# Fitting a nanobody to a helical face of a hemerythrin-like protein

A helical surface that mixes oily and charged side chains poses a chemical problem. A binder gains by shielding nonpolar groups from water, but pays for any charge it buries without a partner. Our target, a hemerythrin-like domain-containing protein, presents such a surface, with leucines and aromatic rings lying among glutamates and arginines.

Target sequence: MQFLEWNDTYNIGVKEIDNQHRGLFDIISKLFTSRMVEPDGKYFFLTLNKFAEYAQVHFSTEERYMQEAQYPKFEEHQREHNLFIAQVLQYVREVQNKKPDIENKTLVFLKEWYLAHILGTDRDLEIFFKTKGFK

Starting nanobody: EVQLVESGGGTVQPGGSLRLSCEVSGTSVSNAYLGWDRQAPGKQRELVATIYISGVKIYADSVKGRFAISRDKDKNTVYLEMNNLKPEDTAVYYCDVMVINPRERRARRSWGQGTQVTVSS

In silico complex, binder last:
């Protein structure tokens, strides 16, 4: 199973956000390969925790930009962030408890979420930021 | 082109149940992100439930344990089972479909016209 190839069309045109999107991409890619390198699950658990921490920082950054720009869909976007974090933290607990097949379930979820967020929700944000001249 | 037709709304008493249906055409429910949003009077539209392509289901905290999203691949239909309904569940409910276009590397979302759910005594 592979994650994705990076594509510059994933960028939304705000440097701090784009760098963090690449950072999230890289951590998820490490999760996808971690089972082939360390199949006992210890590295996967630690990397998933790092992902969860990085995602929270990234969402705070996006929310700050959205608030500064008075983004009309801020609350809707923030709810999506909150639902995602809650689900990731639940997967962290399930990985810690060694639930059956949980690593595959986690990887599938992260891939599907990343695509939906980057290509969907953040495209609305990209369009709005361009009207405001953010870079 | 994706088209969506919601049905199943109505008026129920508190504690009652409803099942919403959304017939999908133009894409397969097996290849799309599916969801239900709602909008109460004077409030912003909010996500209620979503089902990912893999079958993973995510619910808003306000409906967890009471609502269940599902899909039927043969009928190309998305469902929302709503149980133990409360007055605060009163809203227009919208079926929400998102398809990723690999050639454009973009997602496209479609919503239906909505179906009214009213919970009142």
């Amino acid at each position: 199973m592979q994650f994705l190839e990076w594509n510059d069309t994933y960028n939304i045109g705000v440097k701090e956000i784009d760098n963090q999107h690449r950072g999230l991409f890289d951590i998820i890619s490490k999760l996808f390969t971690s089972r082939m390198v360390e199949p006992d699950g210890k590295y996967f658990f630690l990397t998933l925790n790092k992902f969860a921490e990085y995602a929270q920082v990234h969402f705070s950054t996006e929310e700050r930009y959205m608030q500064e720009a008075q983004y009309p869909k801020f609350e809707e976007h923030q709810r999506e962030h909150n639902l995602f974090i809650a689900q990731v933290l639940q997967y962290v607990r399930e990985v810690q408890n060694k639930k059956p097949d949980i690593e595959n379930k986690t990887l599938v979820f992260l891939k599907e979420w990343y695509l939906a967020h980057i290509l969907g929700t953040d495209r609305d944000l990209e369009i709005f930021f361009k009207t405001k001249g953010f870079k | 082109e994706v088209q969506l037709v919601e049905s199943g709304g109505g008026t129920v008493q508190p504690g009652g149940s409803l099942r919403l249906s959304c017939e999908v055409s133009g894409t397969s429910v097996s290849n799309a992100y599916l969801g239900w949003d709602r909008q109460a009077p004077g409030k912003q539209r909010e996500l209620v439930a979503t089902i990912y392509i893999s079958g993973v289901k995510i619910y808003a905290d306000s409906v967890k344990g009471r609502f269940a999203i599902s899909r039927d691949k043969d009928k190309n239909t998305v469902y929302l089972e709503m149980n133990n309904l409360k007055p605060e569940d009163t809203a227009v409910y919208y079926c929400d479909v998102m398809v990723i276009n690999p050639r454009e590397r973009r997602a496209r979302r479609s919503w239906g016209q909505g179906t009214q759910v009213t919970v009142s005594s």

Numbering is sequential along each chain and follows no antibody scheme. All structures and outcomes here come from computation, and none from experiment.

In the starting model, the binder's CDR1 and CDR2 loops gather around target Glu112, while CDR3 runs over target Leu115, Ala116 and Leu119 toward Asn7. Every mutation is in the binder, and each variant is built on the running best and compared with it.

## 1. Positions 53 and 57

Changing isoleucine 53 to proline and lysine 57 to leucine improves predicted binding. Both lie in CDR2. Ile53 only grazes target Glu112, whereas Pro53 rests against it. Lys57 has no lasting contact, and Leu57 just reaches target Gln87. Binder Gln44 also gains a hydrogen bond to the backbone of target Glu76. Proline may steady the loop, but either mutation could be responsible. Both are carried forward.

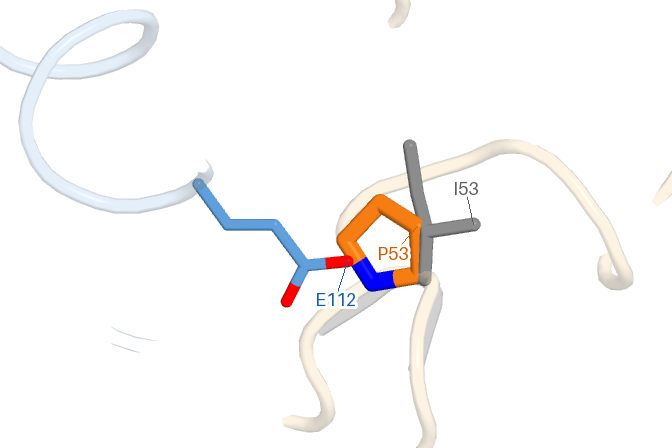
Isoleucine 53 to proline beside target Glu112, with the old side chain gray, the new one orange and the target blue. The close-ups each come from a single predicted structure, whose polar contacts are dashed; a bond that most other predictions lack is treated as absent in the text.

## 2. Positions 52 and 54

With tyrosine 52 to arginine and serine 54 to histidine, predicted affinity falls steeply. In the running best, Tyr52 of CDR2 lies against target Phe109, Glu112 and Trp113, while binder Ser54 hydrogen-bonds to that glutamate through both backbone and side chain. The variant cannot be placed reliably on the target, so its contacts are unknown. Neither mutation is kept.

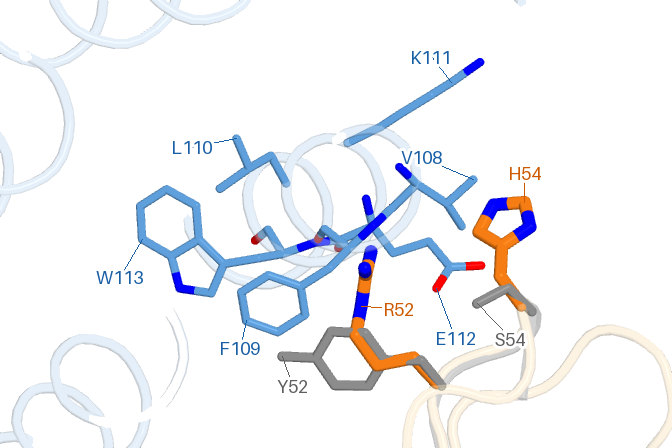
Tyrosine 52 to arginine and serine 54 to histidine, overlaid on the earlier design's pose near target Phe109, Glu112 and Trp113.

## 3. Positions 33 and 54

Mutating tyrosine 33 to arginine and serine 54 to alanine leaves predicted binding essentially unchanged. Tyr33, in CDR1, covers target Glu112 and Ala116 and hydrogen-bonds to the glutamate's backbone. Arg33 instead forms a salt bridge with target Glu80. Ala54 keeps its backbone bond to target Glu112 but lacks serine's hydroxyl.

Elsewhere, target Glu76 trades its bond with binder Gln44 for a salt bridge with binder Arg109. New charge pairs may offset the lost contacts. The running best stays as it is.

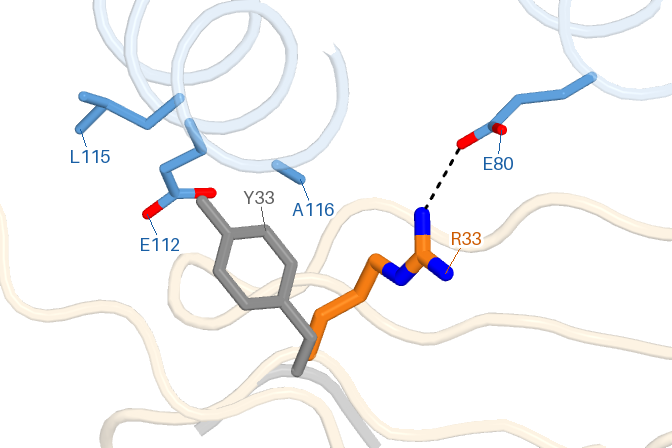
Tyrosine 33 to arginine, with target Glu80, Glu112, Leu115 and Ala116.

## 4. Positions 53 and 105

Proline 53 to leucine, together with arginine 105 to proline, gives a predicted loss. Leu53 replaces proline's packing against target Glu112 with a backbone hydrogen bond. In CDR3, Arg105 lies against target Asn7 and Tyr10, whereas Pro105 bonds through its backbone to target Arg123. The new bonds may not repay the lost packing or altered loop shapes, and the pair is dropped.

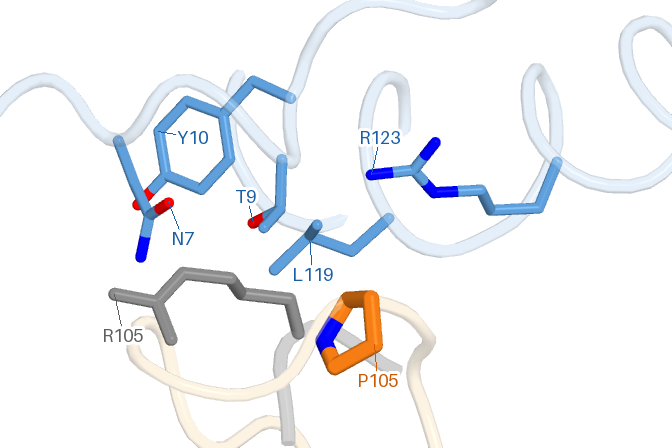
Arginine 105 to proline among target Asn7, Tyr10 and Arg123.

## 5. Position 52

Tyrosine 52 to arginine, now alone, makes predicted binding much weaker. Again no trustworthy bound structure emerges, so this mutation suffices for a loss like that in variant 2. A flexible, charged side chain is probably a poor substitute for a flat ring beside target Phe109 and Trp113, even with Glu112 nearby. Tyr52 stays.

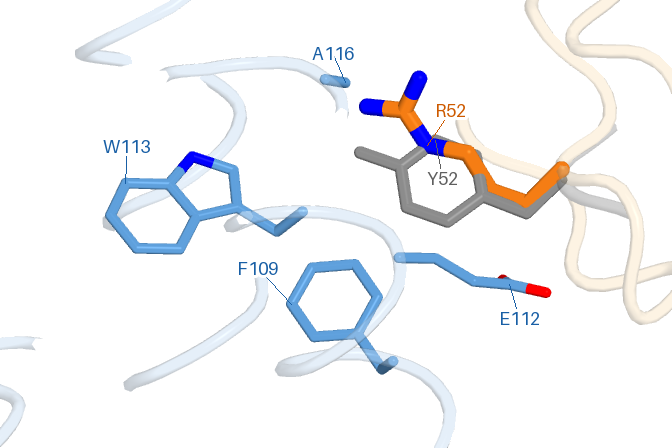
Tyrosine 52 to arginine, with target Phe109, Glu112, Trp113 and Ala116.

## 6. Position 100

On changing isoleucine 100 to phenylalanine, predicted affinity rises. In the running best this CDR3 residue touches target Leu115 and Ala116, while the new ring spans Leu115 and Leu119. Binder Ile58 also gains contact with target Leu83. The gain belongs to this single mutation, plausibly because the ring shields the leucines well. Phe100 joins the running best.

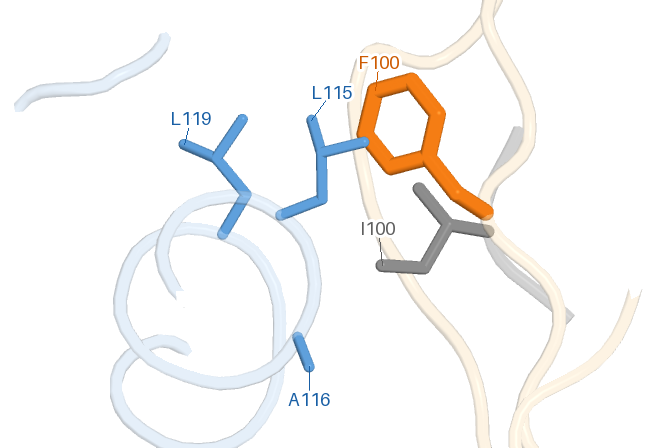
Isoleucine 100 to phenylalanine beside target Leu115, Ala116 and Leu119.

## 7. Positions 100 and 105

Phenylalanine 100 to valine and arginine 105 to glycine together bring a predicted gain. Val100 keeps target Leu115 but gives up Leu119. Gly105 exchanges arginine's contacts with target Asn7 and Tyr10 for a backbone hydrogen bond to Arg123.

Other CDR3 contacts change too. Binder Pro102 now meets target Leu115 and bonds through its backbone to target Tyr10. Binder Arg106 no longer presses against the similarly charged target Arg123. On the other hand, binder Ala107 loses its backbone bond to target Leu119, and framework Asp37 approaches the negative charge of target Glu76.

Glycine's flexibility may let the loop settle more comfortably, but the pair does not show that valine itself beats phenylalanine. Both mutations are carried forward.

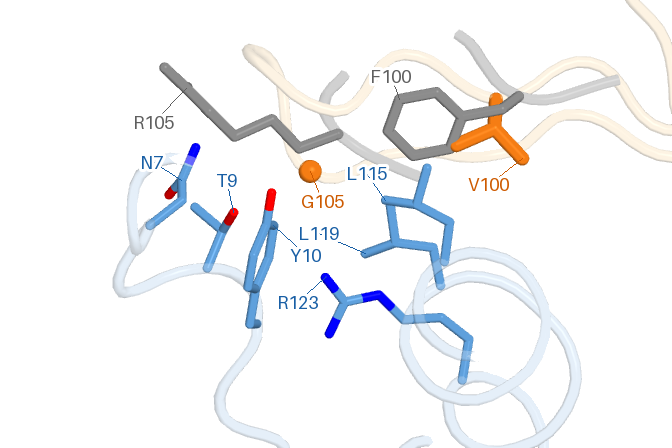
Arginine 105 to glycine and phenylalanine 100 to valine, with target Asn7, Tyr10, Leu115, Leu119 and Arg123.

## 8. Positions 53 and 103

Changing proline 53 to leucine and arginine 103 to serine greatly reduces predicted binding. Leu53 again swaps packing for a backbone hydrogen bond to target Glu112. In CDR3, Arg103 bonds through its backbone to target Asn7, which Ser103 merely brushes. Both variants containing Leu53 lose, which suggests a preference for proline, although leucine is never tested alone. The running best stands.

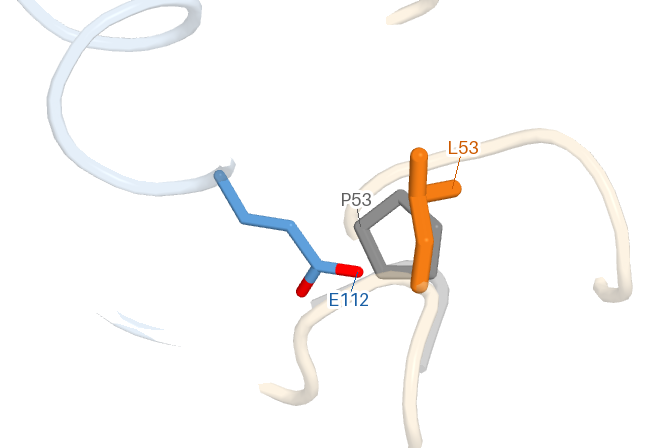
Proline 53 to leucine next to target Glu112.

## 9. Positions 58 and 107

With isoleucine 58 to threonine and alanine 107 to glycine, predicted binding is weaker. Ile58 of CDR2 by now sits against target Phe109, whereas the smaller, polar Thr58 only skims target Gln87. In CDR3, Gly107 makes a backbone-to-backbone hydrogen bond with target Leu119 in place of alanine's packing. Each mutation removes a nonpolar contact, a likely cost, and neither is retained.

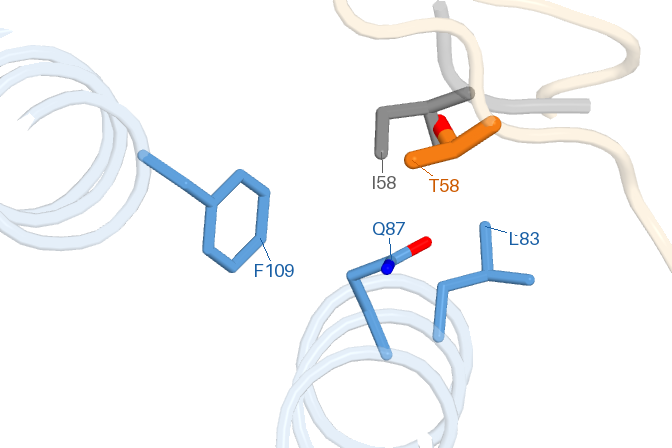
Isoleucine 58 to threonine, with target Leu83, Gln87 and Phe109.

## 10. Positions 33 and 52

Tyrosine 33 to methionine plus tyrosine 52 to isoleucine produces a large predicted loss. Met33 still touches target Ala116 but loses both packing and hydrogen bonding with Glu112. Ile52 reaches target Phe109 and Glu112 but not Trp113. Binder Arg103 also loses its bond to target Asn7. Hydrophobicity alone seems unable to replace this pair of rings, and both tyrosines remain.

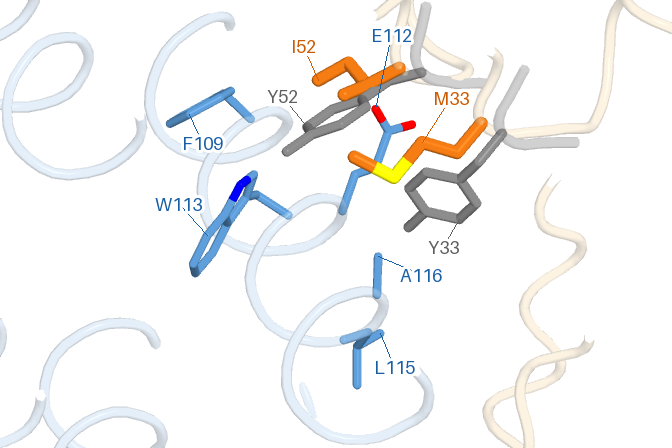
Tyrosine 52 to isoleucine and tyrosine 33 to methionine near target Phe109, Glu112, Trp113 and Ala116.

## 11. Positions 105 and 107

After mutation of glycine 105 to histidine and alanine 107 to glycine, predicted affinity falls sharply. His105 gives up the backbone bond to target Arg123, instead hydrogen-bonding to Asn7 and lying against Asn7, Thr9 and Tyr10. Gly107 again trades packing for a backbone bond with target Leu119.

The histidine looks well placed, but its neighbors suffer. Binder Pro102 and Arg103 lose their holds on the target, and binder Arg106 returns close to target Arg123. The cost may therefore lie in the arrangement of the whole loop. The variant is set aside.

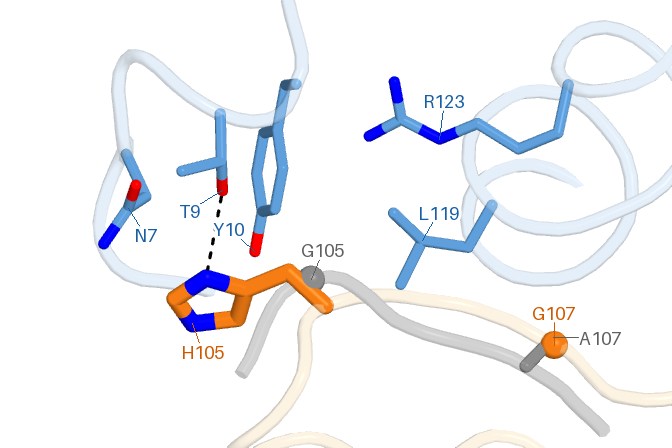
Glycine 105 to histidine and alanine 107 to glycine, with target Asn7, Thr9, Tyr10, Leu119 and Arg123.

## 12. Position 52

Mutating tyrosine 52 to proline leaves predicted binding far weaker. Pro52 touches target Glu112 but misses Phe109 and Trp113, and binder Val100 comes away from target Leu115. Proline's small ring probably cannot reach across the aromatic patch, and it may also distort CDR2. The running best keeps tyrosine.

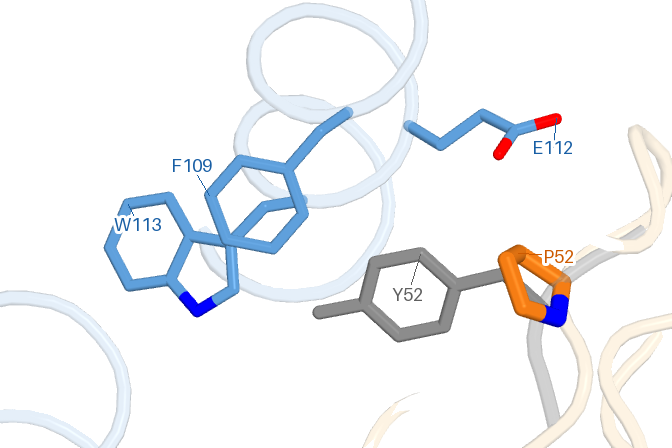
Tyrosine 52 to proline beside target Phe109, Glu112 and Trp113.

## 13. Positions 33 and 102

Tyrosine 33 to histidine, paired with proline 102 to alanine, reduces predicted binding. His33 preserves the packing against target Glu112 and Ala116 but lacks the hydrogen bond to the target backbone. Ala102 reproduces proline's contacts with target Tyr10 and Leu115. The missing bond or a looser CDR3 could explain the result, and neither mutation is adopted.

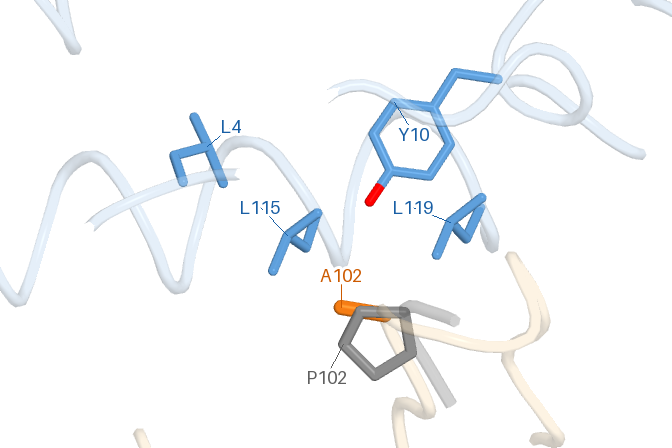
Proline 102 to alanine among target Leu4, Tyr10, Leu115 and Leu119.

## 14. Positions 58 and 100

Shortening isoleucine 58 to valine and valine 100 to alanine gives a predicted loss. Val58 scarcely reaches target Phe109, against which isoleucine rests. Ala100 loses target Leu115 and only grazes Leu119. Both side chains may be too short to bury much nonpolar surface here, though their effects cannot be separated. The running best is retained.

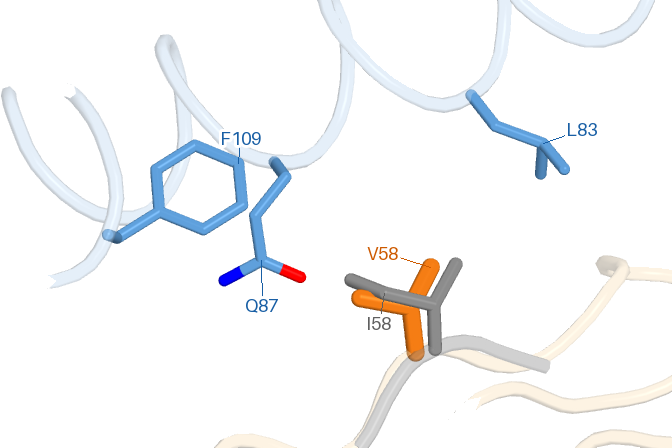
Isoleucine 58 to valine, with target Leu83, Gln87 and Phe109.

## 15. Positions 52 and 58

When tyrosine 52 to proline is combined with isoleucine 58 to valine, predicted binding is greatly reduced. Pro52 again keeps only target Glu112, and binder Pro53 and Val100 lose their packing. Val58 here lies against target Leu83 and Phe109, so its reach depends on context. Variant 12 shows that Pro52 alone can account for a large loss. Both mutations are discarded.

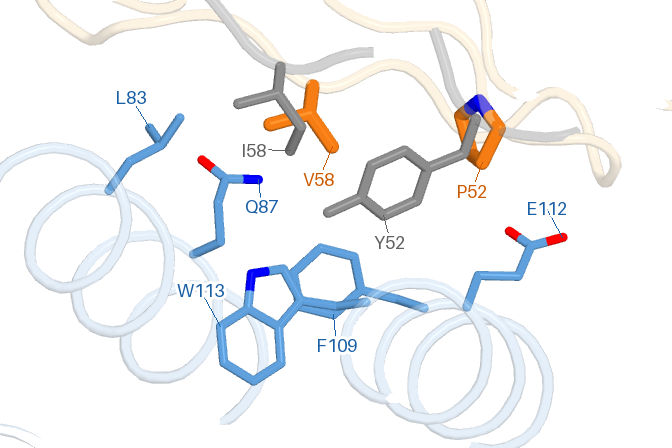
Tyrosine 52 to proline and isoleucine 58 to valine near target Leu83, Phe109, Glu112 and Trp113.

## 16. Position 33

Tyrosine 33 to proline causes a large fall in predicted affinity. Pro33 makes no persistent contact, giving up the packing against target Glu112 and Ala116 along with the hydrogen bond. Unlike arginine in variant 3, it finds no substitute partner, which may explain the difference, and it could also strain CDR1. Tyr33 stays.

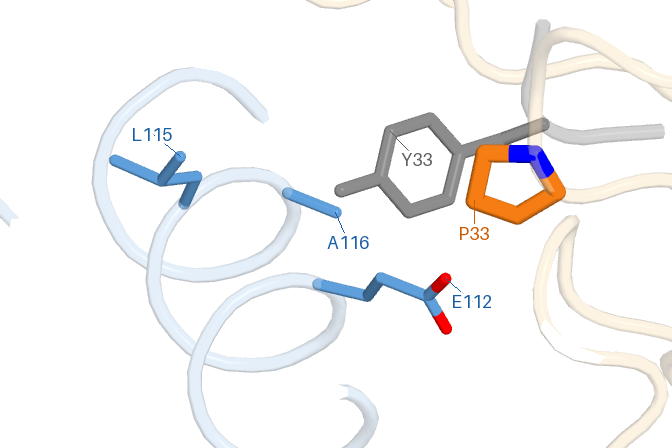
Tyrosine 33 to proline, with target Glu112, Leu115 and Ala116.

## What this target wants from a binder

The overall best is variant 7, whose predicted binding is much stronger than that of the start and whose interface is modelled with confidence. It carries Pro53, Leu57, Val100 and Gly105.

Final sequence: EVQLVESGGGTVQPGGSLRLSCEVSGTSVSNAYLGWDRQAPGKQRELVATIYPSGVLIYADSVKGRFAISRDKDKNTVYLEMNNLKPEDTAVYYCDVMVVNPREGRARRSWGQGTQVTVSS

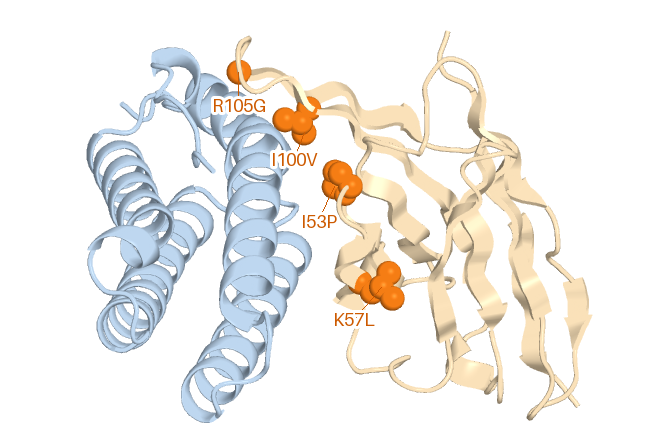
The whole final complex, with the target pale blue, the binder pale orange and side chains that differ from the start as orange spheres.

The predictions most clearly favor tyrosine at binder position 52, spanning target Phe109, Glu112 and Trp113. Every variant with arginine, isoleucine or proline there loses heavily. They also favor a residue at binder position 33 that finds a polar partner: tyrosine bonding to the backbone of target Glu112, or perhaps arginine reaching target Glu80. Binder Pro53 and Ser54 complete the contacts around target Glu112, although the serine hydroxyl is not shown to be essential.

On the nonpolar patches, the models favor binder Ile58 against target Phe109, a hydrophobic residue such as valine or phenylalanine at binder position 100 against target Leu115, and binder Ala107 against target Leu119. The preferred CDR3 hydrogen-bonds through the backbones of Pro102, Arg103 and Gly105 and keeps its Arg106 away from target Arg123. Most of these preferences rest on paired mutations and are less certain.

The predictions disfavor proline in place of either interface tyrosine, trimming nonpolar side chains until they lose contact, and gaining a hydrogen bond at the expense of the packing around it.